# Mutating a minibinder against a Chloroflexota luciferase domain-containing protein

The starting design is a 67-residue, three-helix minibinder that sits against its target mainly through helices 2 and 3 and the loop between them. The target is a luciferase domain-containing protein from Chloroflexota, or possibly one domain of it.

Target sequence: MQAAISQWEDVTVVSHRFGGIEFRLGKVEIGHVHRDGLVDIPFTRAIREVVVAEMLAEPHHILPDTGWISFWVGRTGRVEQAIDLMRLSYLQKRSRREPAAAAKAETLPFSQDVLAAAFPVR

Starting binder: SLEEEMERKFSKYTMAELKALLRELLGYMGNSEADTFTDSNGVTYTRAQARLAYDIVEAEILRRMAQ

Structure prediction before any mutation:
Amino acid sequence: MQAAISQWEDVTVVSHRFGGIEFRLGKVEIGHVHRDGLVDIPFTRAIREVVVAEMLAEPHHILPDTGWISFWVGRTGRVEQAIDLMRLSYLQKRSRREPAAAAKAETLPFSQDVLAAAFPVR
Amino acid sequence: SLEEEMERKFSKYTMAELKALLRELLGYMGNSEADTFTDSNGVTYTRAQARLAYDIVEAEILRRMAQ
Repeated sequence: MQAAISQWEDVTVVSHRFGGIEFRLGKVEIGHVHRDGLVDIPFTRAIREVVVAEMLAEPHHILPDTGWISFWVGRTGRVEQAIDLMRLSYLQKRSRREPAAAAKAETLPFSQDVLAAAFPVR
Repeated sequence: SLEEEMERKFSKYTMAELKALLRELLGYMGNSEADTFTDSNGVTYTRAQARLAYDIVEAEILRRMAQ
């Protein structure tokens, strides 16, 4: 997971106090992984609603009314889905400055409802 | 240490206060490019201090939820 995400353009890795790691695009977090395999990813509430409705992730494990989602990878869990969710966050945030980045999300295994929520433009 | 001071301070917060601060920290870390964050109590954090505060607040919330 870390090896794949750390290769994405402009992504940096930051260690957390209790053994977790955080991925950033510039100064903004695109997500973090707890030591126990819990992945937290910041989305807008609009994106969170669709992602949770499609059972791709759960609401944040402490603050379920935010746009953040939680995804449990576990020992042999769904690492590929965690990477895909992280990439959705990465591309959504990159597209704020670089709208063409939105087109790169078409290769991700997400529904048109998810993509429309993440890239809500014309 | 700064960590010990934060642990002592946040151990005195109610659950509602802990969750309110966690919400502010999540909003800052996930959306803001600012170098500092000032919470609703007027306390200012660098980005590194905000991440440390987040970790401590989250750990305390989870500790209480397990009781």

All structures and mutation effects here are computed rather than measured. Each variant carries mutations in the binder and is compared with the reference, the best design so far.

## Ile61 to Tyr

Q: Ile61, in helix 3, rests against target Ile62. How does mutating it to Tyr alter recognition of the target?

A: Predicted recognition is essentially unchanged, so the reference stays. Tyr61 still meets target Ile62, and its ring apparently adds little.

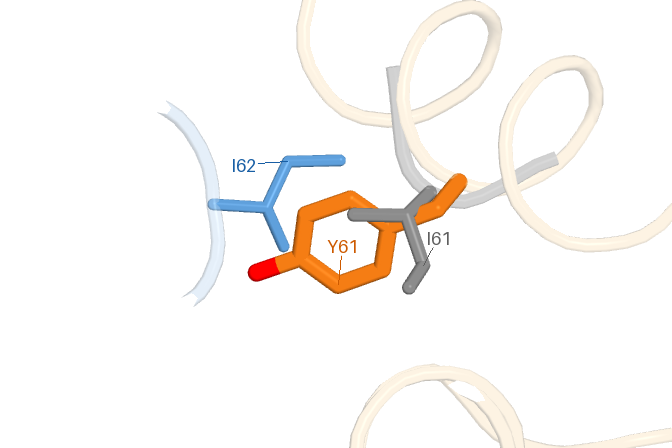
Ile61 to Tyr beside target Ile62, with the old side chain gray, the new one orange and the target's residues blue. In every panel, a dashed line is a polar contact in that particular model; the text follows the consensus of the predictions, so the two can differ.

## Leu26 to Arg, Arg47 to Ile

Q: Leu26 (helix 2) lies against target His60 and Trp68. Arg47 (helix 3) touches target Arg24 and Lys27, hydrogen-bonding to the latter's backbone. Are Arg26 and Ile47 tolerated without loss of affinity?

A: No, predicted affinity falls sharply, and no reliable pose emerges. A charge among aromatic rings or a lost hydrogen bond could be responsible.

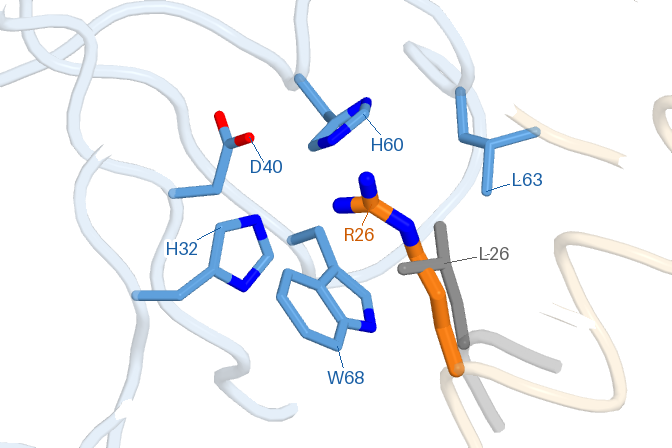
Leu26 to Arg, with target His60, Leu63 and Trp68.

## Gly30 to Ile, Asp55 to Trp

Q: Gly30 (helix 2) grazes the target around Val28 and Trp68. Asp55 (helix 3) contacts target His16, Arg17 and Phe18, hydrogen-bonding to the Arg17 backbone. If built, would an Ile30, Trp55 variant beat the reference?

A: Probably not; it is predicted to fall far short. The binder cannot be placed confidently, perhaps because one or both larger side chains crowd the interface.

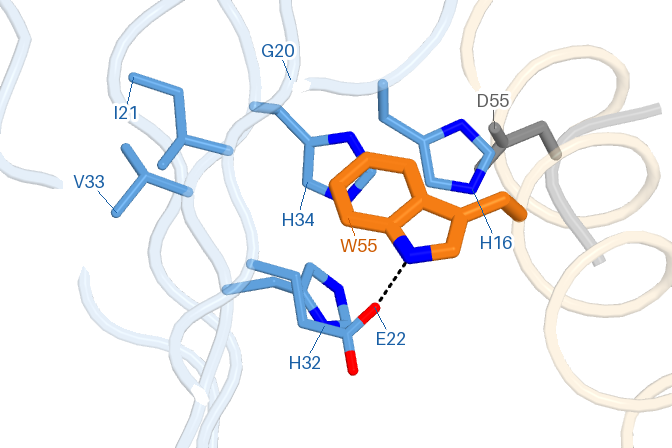
Asp55 to Trp, with target His16, Glu22, His32 and His34.

## Leu26 to Lys, Asp35 to Glu

Q: Leu26 touches target His60 and Trp68, while loop residue Asp35 forms a salt bridge with target Lys27. Is the Lys26, Glu35 variant a gain, a loss or neutral for binding?

A: A large predicted loss, with the binding position uncertain. Glu35 preserves its site's charge, making the newly charged position 26 the likelier cause, though neither is tested alone.

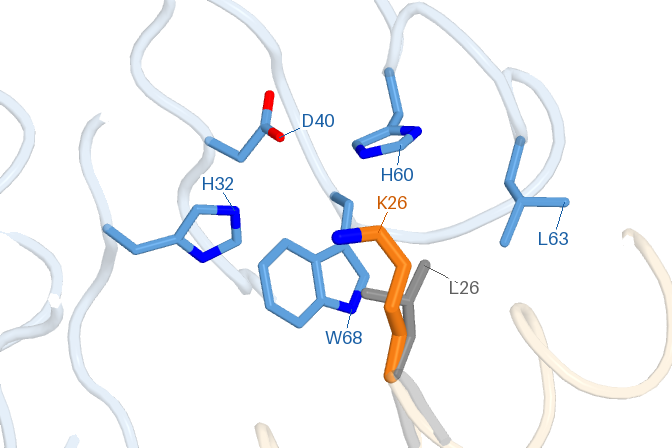
Leu26 to Lys, with target His60, Leu63 and Trp68.

## Glu3 to Val, Glu33 to Leu

Q: Glu3 (helix 1) forms a salt bridge with target Arg17. Glu33 (loop) forms one with target Arg97 and touches target Lys27. Any binding penalty from Val3 and Leu33?

A: Yes, a predicted penalty. Val3 still touches target Arg17 and Leu33 shifts to target Val28, but both salt bridges disappear. Either mutation could carry the cost.

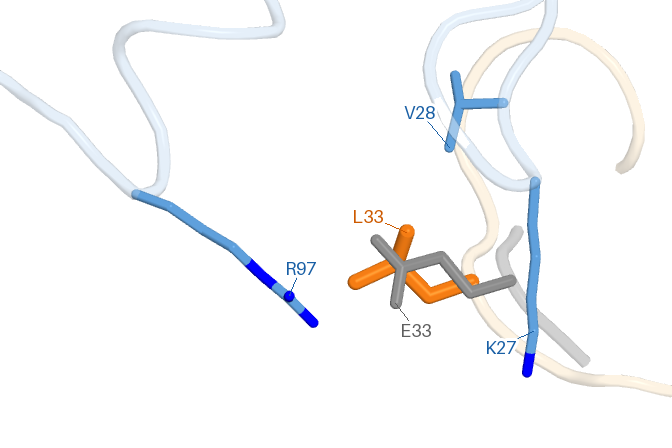
Glu33 to Leu, with target Lys27, Val28 and Arg97.

## Arg23 to Tyr, Glu33 to Gln

Q: Arg23 (helix 2) touches target Leu63 and pairs with target Asp65, while Glu33 meets target Lys27 and Arg97. How do Tyr23 and Gln33 alter recognition?

A: Predicted recognition worsens. Tyr23 hydrogen-bonds to target Arg45 and touches target Thr66, and Gln33 moves to target Val28. These contacts seem not to repay those lost.

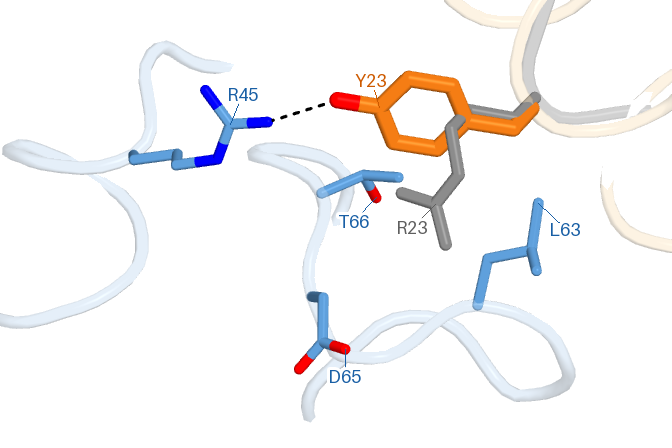
Arg23 to Tyr, with target Arg45, Leu63, Asp65 and Thr66.

## Met29 to Phe

Q: Met29, in helix 2, shares a backbone-to-backbone hydrogen bond with target Glu29. Is Phe tolerated here?

A: Yes, and predicted affinity even improves, making this the reference. The backbone bond persists. Binder Arg51 gains bonds to target His16 and Glu29, but it also does so in the neutral Tyr61 variant, so these hardly explain the gain. The ring may suit nearby target Trp68.

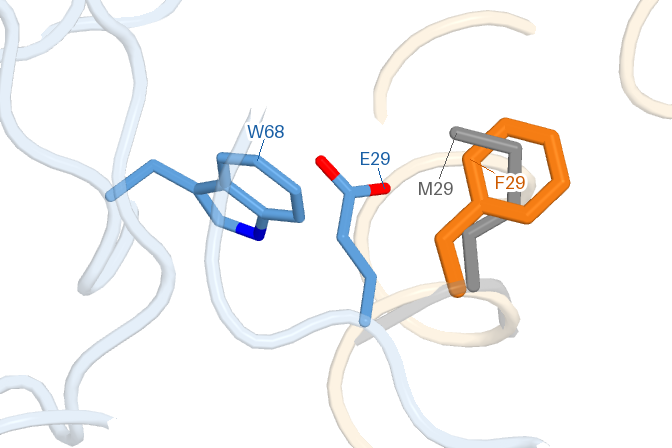
Met29 to Phe, with target Glu29 and Trp68.

## Phe29 to Leu

Q: Phe29 holds that backbone bond to target Glu29. Would a Leu29 variant, if built, outperform the reference?

A: Probably not; predicted binding is far weaker, with no dependable pose. Shorter, branched leucine may fit this space less well than either Met or Phe.

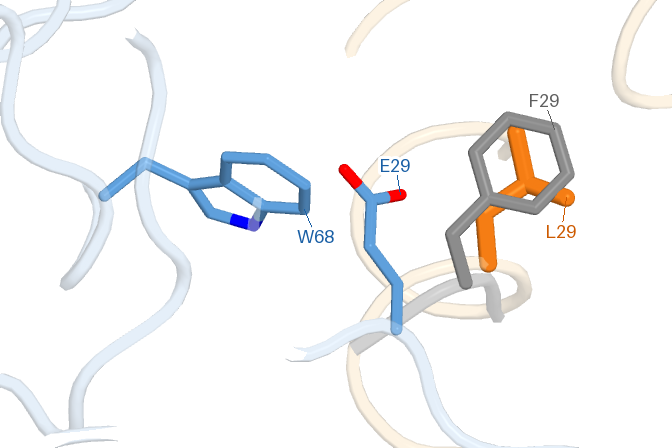
Phe29 to Leu, with target Glu29 and Trp68.

## Leu26 to Tyr, Asp55 to Val

Q: Leu26 contacts target His60 and Trp68, and Asp55 contacts target Arg17 and Phe18. Is the Tyr26, Val55 variant a gain, a loss or neutral?

A: A large computed loss, leaving the pose unresolved. Tyrosine may be too bulky, and valine's side chain cannot hydrogen-bond to the target backbone.

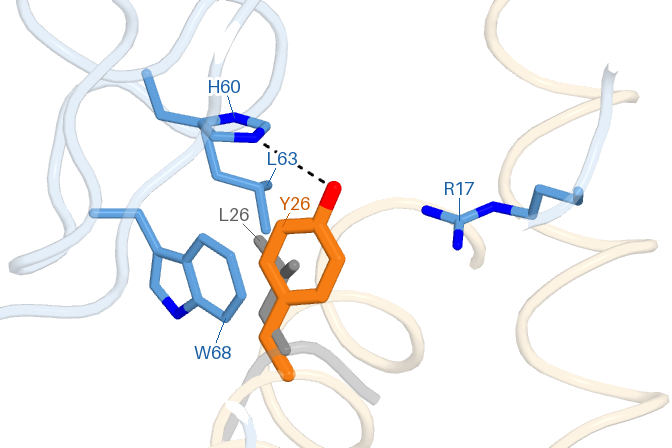
Leu26 to Tyr, with target His60, Leu63 and Trp68.

## Glu33 to Arg

Q: Glu33 touches target Lys27 and Val28 and pairs with target Arg97. Any binding penalty from mutating it to Arg?

A: None is predicted, and no bonus either, so Glu33 stays. Arg33 still leans on target Lys27 but puts a like charge near target Arg97, suggesting that the salt bridge is dispensable.

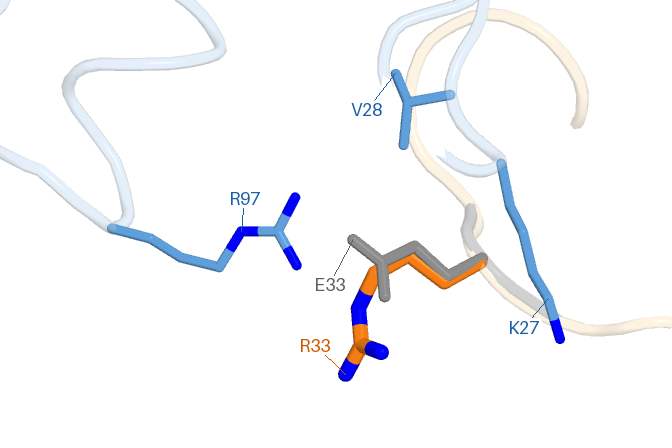
Glu33 to Arg, with target Lys27, Val28 and Arg97.

## Glu33 to Asp, Ala59 to Glu

Q: Glu33 reaches target Lys27, Val28 and Arg97, while Ala59 (helix 3) sits against target Phe18. How do Asp33 and Glu59 alter recognition?

A: Modelled recognition worsens. The shorter Asp33 scarcely reaches those partners, and Glu59 sets a charge against hydrophobic target Phe18. Either could hurt.

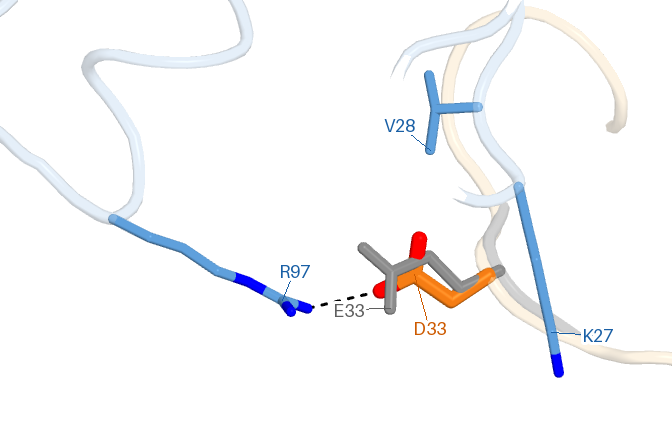
Glu33 to Asp, with target Lys27, Val28 and Arg97.

## Leu26 to Phe, Tyr54 to Phe

Q: Leu26 meets target His60 and Trp68, while Tyr54 (helix 3) only brushes target His32, Asp40 and His60. Is Phe tolerated at both positions?

A: No, much predicted affinity is lost. Phe26 adds a contact with target Leu63 and Phe54 settles against target His32, so the contacts do not explain the drop. Extra bulk at 26 or the missing hydroxyl at 54 might.

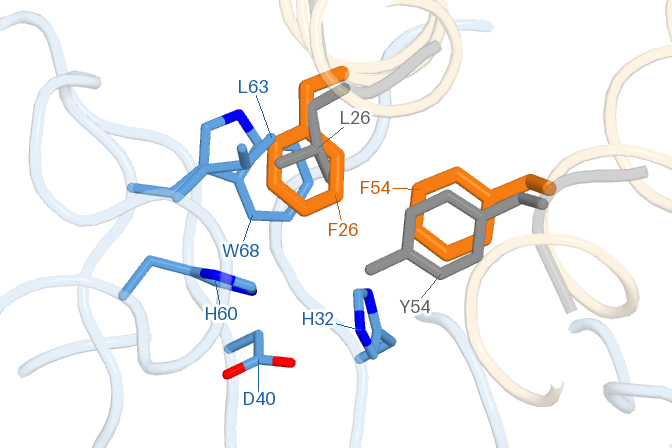
Leu26 to Phe and Tyr54 to Phe, with target His32, His60, Leu63 and Trp68.

## Asn31 to Ser, Val57 to Ile

Q: Asn31 (helix 2) grazes target Val28, and Val57 (helix 3) has no lasting target contact. If built, would a Ser31, Ile57 variant beat the reference?

A: Most likely, yes: predicted binding improves, and this becomes the reference. The contacts are unchanged and offer no explanation, though the binder's own fold may benefit.

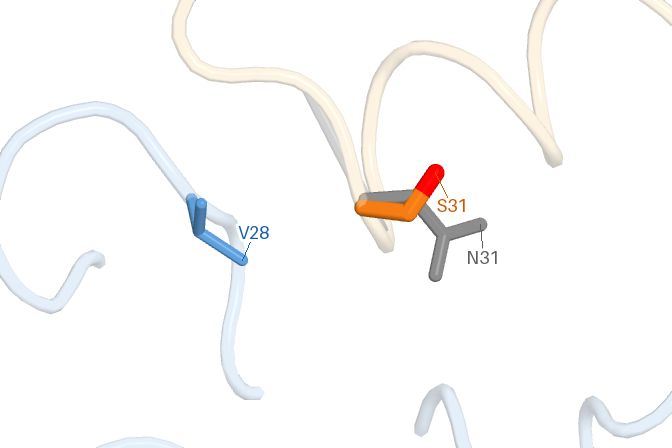
Asn31 to Ser, with target Val28.

## Glu3 to Asp, Glu7 to Trp

Q: In helix 1, Glu3 pairs with target Arg17, while Glu7 makes no consistent target contact. Is the Asp3, Trp7 variant a gain, a loss or neutral?

A: A predicted gain, and both mutations carry forward. Asp3 keeps the salt bridge, and Trp7 lies against target Phe18. The aromatic contact plausibly helps, although its effect is not isolated.

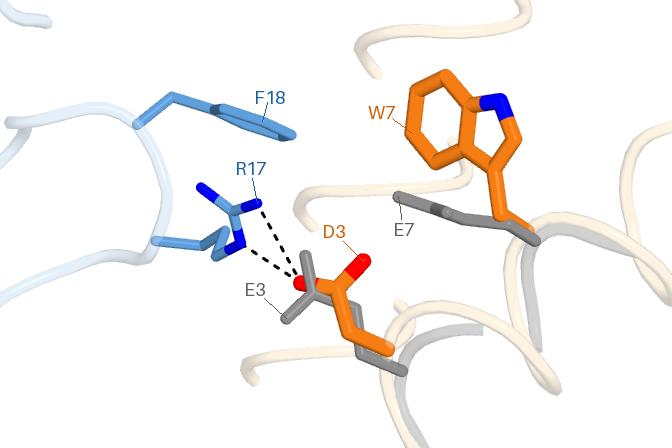
Glu3 to Asp and Glu7 to Trp, with target Arg17 and Phe18.

## Glu58 to Gln

Q: Glu58, in helix 3, touches and hydrogen-bonds to target His61, near the like charge of target Asp40. Any binding penalty from Gln?

A: Yes, a large predicted penalty. Gln58 instead bonds to target His34 and touches target Ile62, while binder Tyr54 switches its hydrogen bond from target His60 to His32. The original network apparently matters more than relieving charge repulsion.

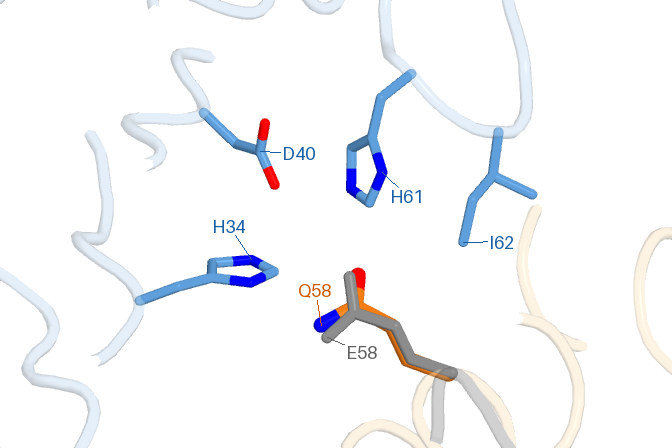
Glu58 to Gln, with target His34, Asp40, His61 and Ile62.

## Leu22 to Tyr, Leu52 to Asp

Q: Leu22 (helix 2) nestles against target Ile62 and Leu63, and Leu52 (helix 3) against target Arg17. How do Tyr22 and Asp52 alter recognition?

A: Predicted recognition worsens greatly, although Tyr22 also reaches target His60 and Asp52 forms a salt bridge with target Arg17. Binder Trp7 loses target Phe18 and binder Lys19 loses target Ile62, so disturbed packing may outweigh the additions.

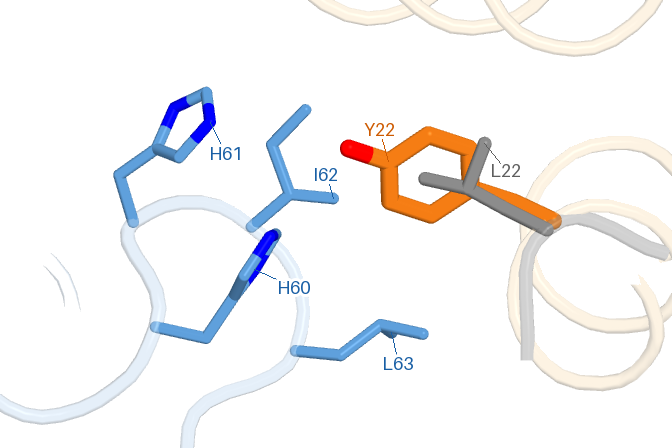
Leu22 to Tyr, with target His60, Ile62 and Leu63.

## Lys19 to Arg, Arg51 to Ala

Q: Lys19 (helix 2) lies along target Ile62 and Leu63. Arg51 (helix 3) hydrogen-bonds to target His16 and forms salt bridges with target Glu22 and Glu29. Are Arg19 and Ala51 tolerated?

A: No, computed affinity drops steeply, and no trustworthy pose remains. Removing Arg51's network seems a likelier cause than the conservative mutation at 19.

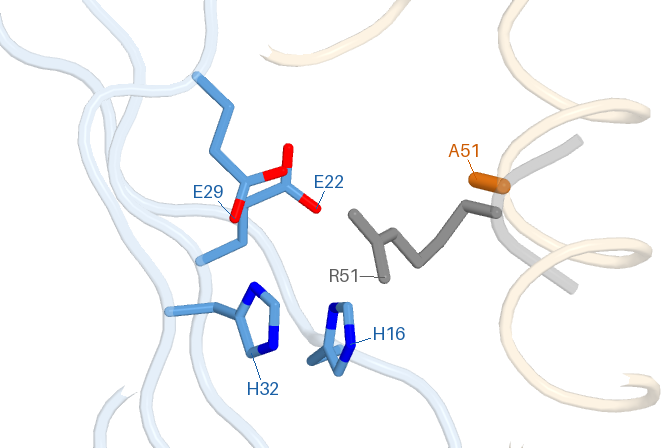
Arg51 to Ala, with target His16, Glu22, Glu29 and His32.

## Glu33 to Val, Arg51 to Ala

Q: Glu33 contacts target Lys27 and Arg97, and Arg51 engages target His16, Glu22 and Glu29. Would a Val33, Ala51 variant, if built, beat the reference?

A: Probably not; it is expected to bind far more weakly. Val33 only skims target Lys27 and Val28, and Ala51 holds no stable contact. Both Ala51 variants fare badly, implicating that mutation without isolating it.

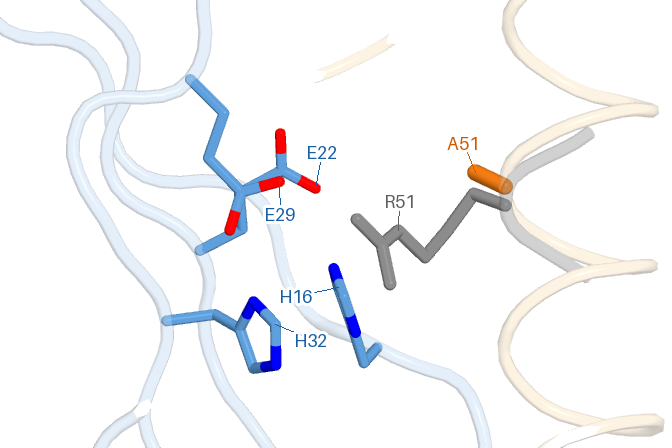
Arg51 to Ala, with target His16, Glu22, Glu29 and His32.

## The final design and what the target wants

The best design combines Glu3 to Asp, Glu7 to Trp, Met29 to Phe, Asn31 to Ser and Val57 to Ile. It is predicted to bind far better than the start, with a confidently modelled interface.

Final binder: SLDEEMWRKFSKYTMAELKALLRELLGYFGSSEADTFTDSNGVTYTRAQARLAYDIIEAEILRRMAQ

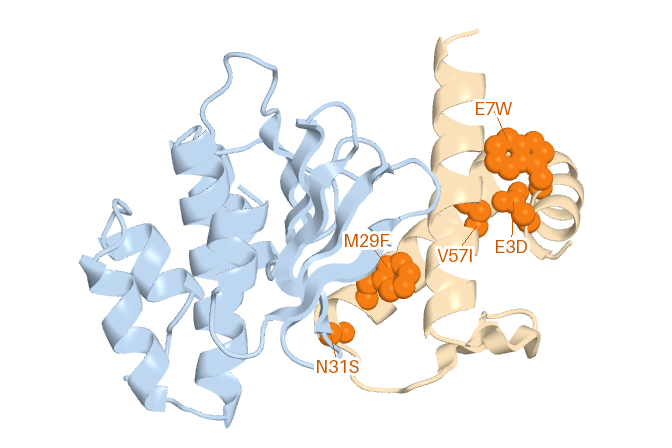
The final complex, with the target pale blue, the binder pale orange and side chains that differ from the start as orange spheres.

On binder helix 2, the predictions favor leucines at 22 and 26 against the target's His60, Ile62, Leu63 and Trp68 patch. At 29 they favor Phe, which touches target Trp68 in the final model.

On helix 3 they favor a polar network: Arg51 for target Glu22 and Glu29, Asp55 for the target Arg17 backbone, and Glu58 for target His61. On helix 1, they favor an acid at 3 facing target Arg17 together with Trp7 on target Phe18. Binder position 33 accepts Glu or Arg, both of which reach target Lys27.

The clearest things to avoid in the binder are Leu29 and Gln58, each tested alone. Paired mutations also argue, less directly, against charge or aromatic bulk at 26, truncation at 51 and hydrophobic side chains at 55.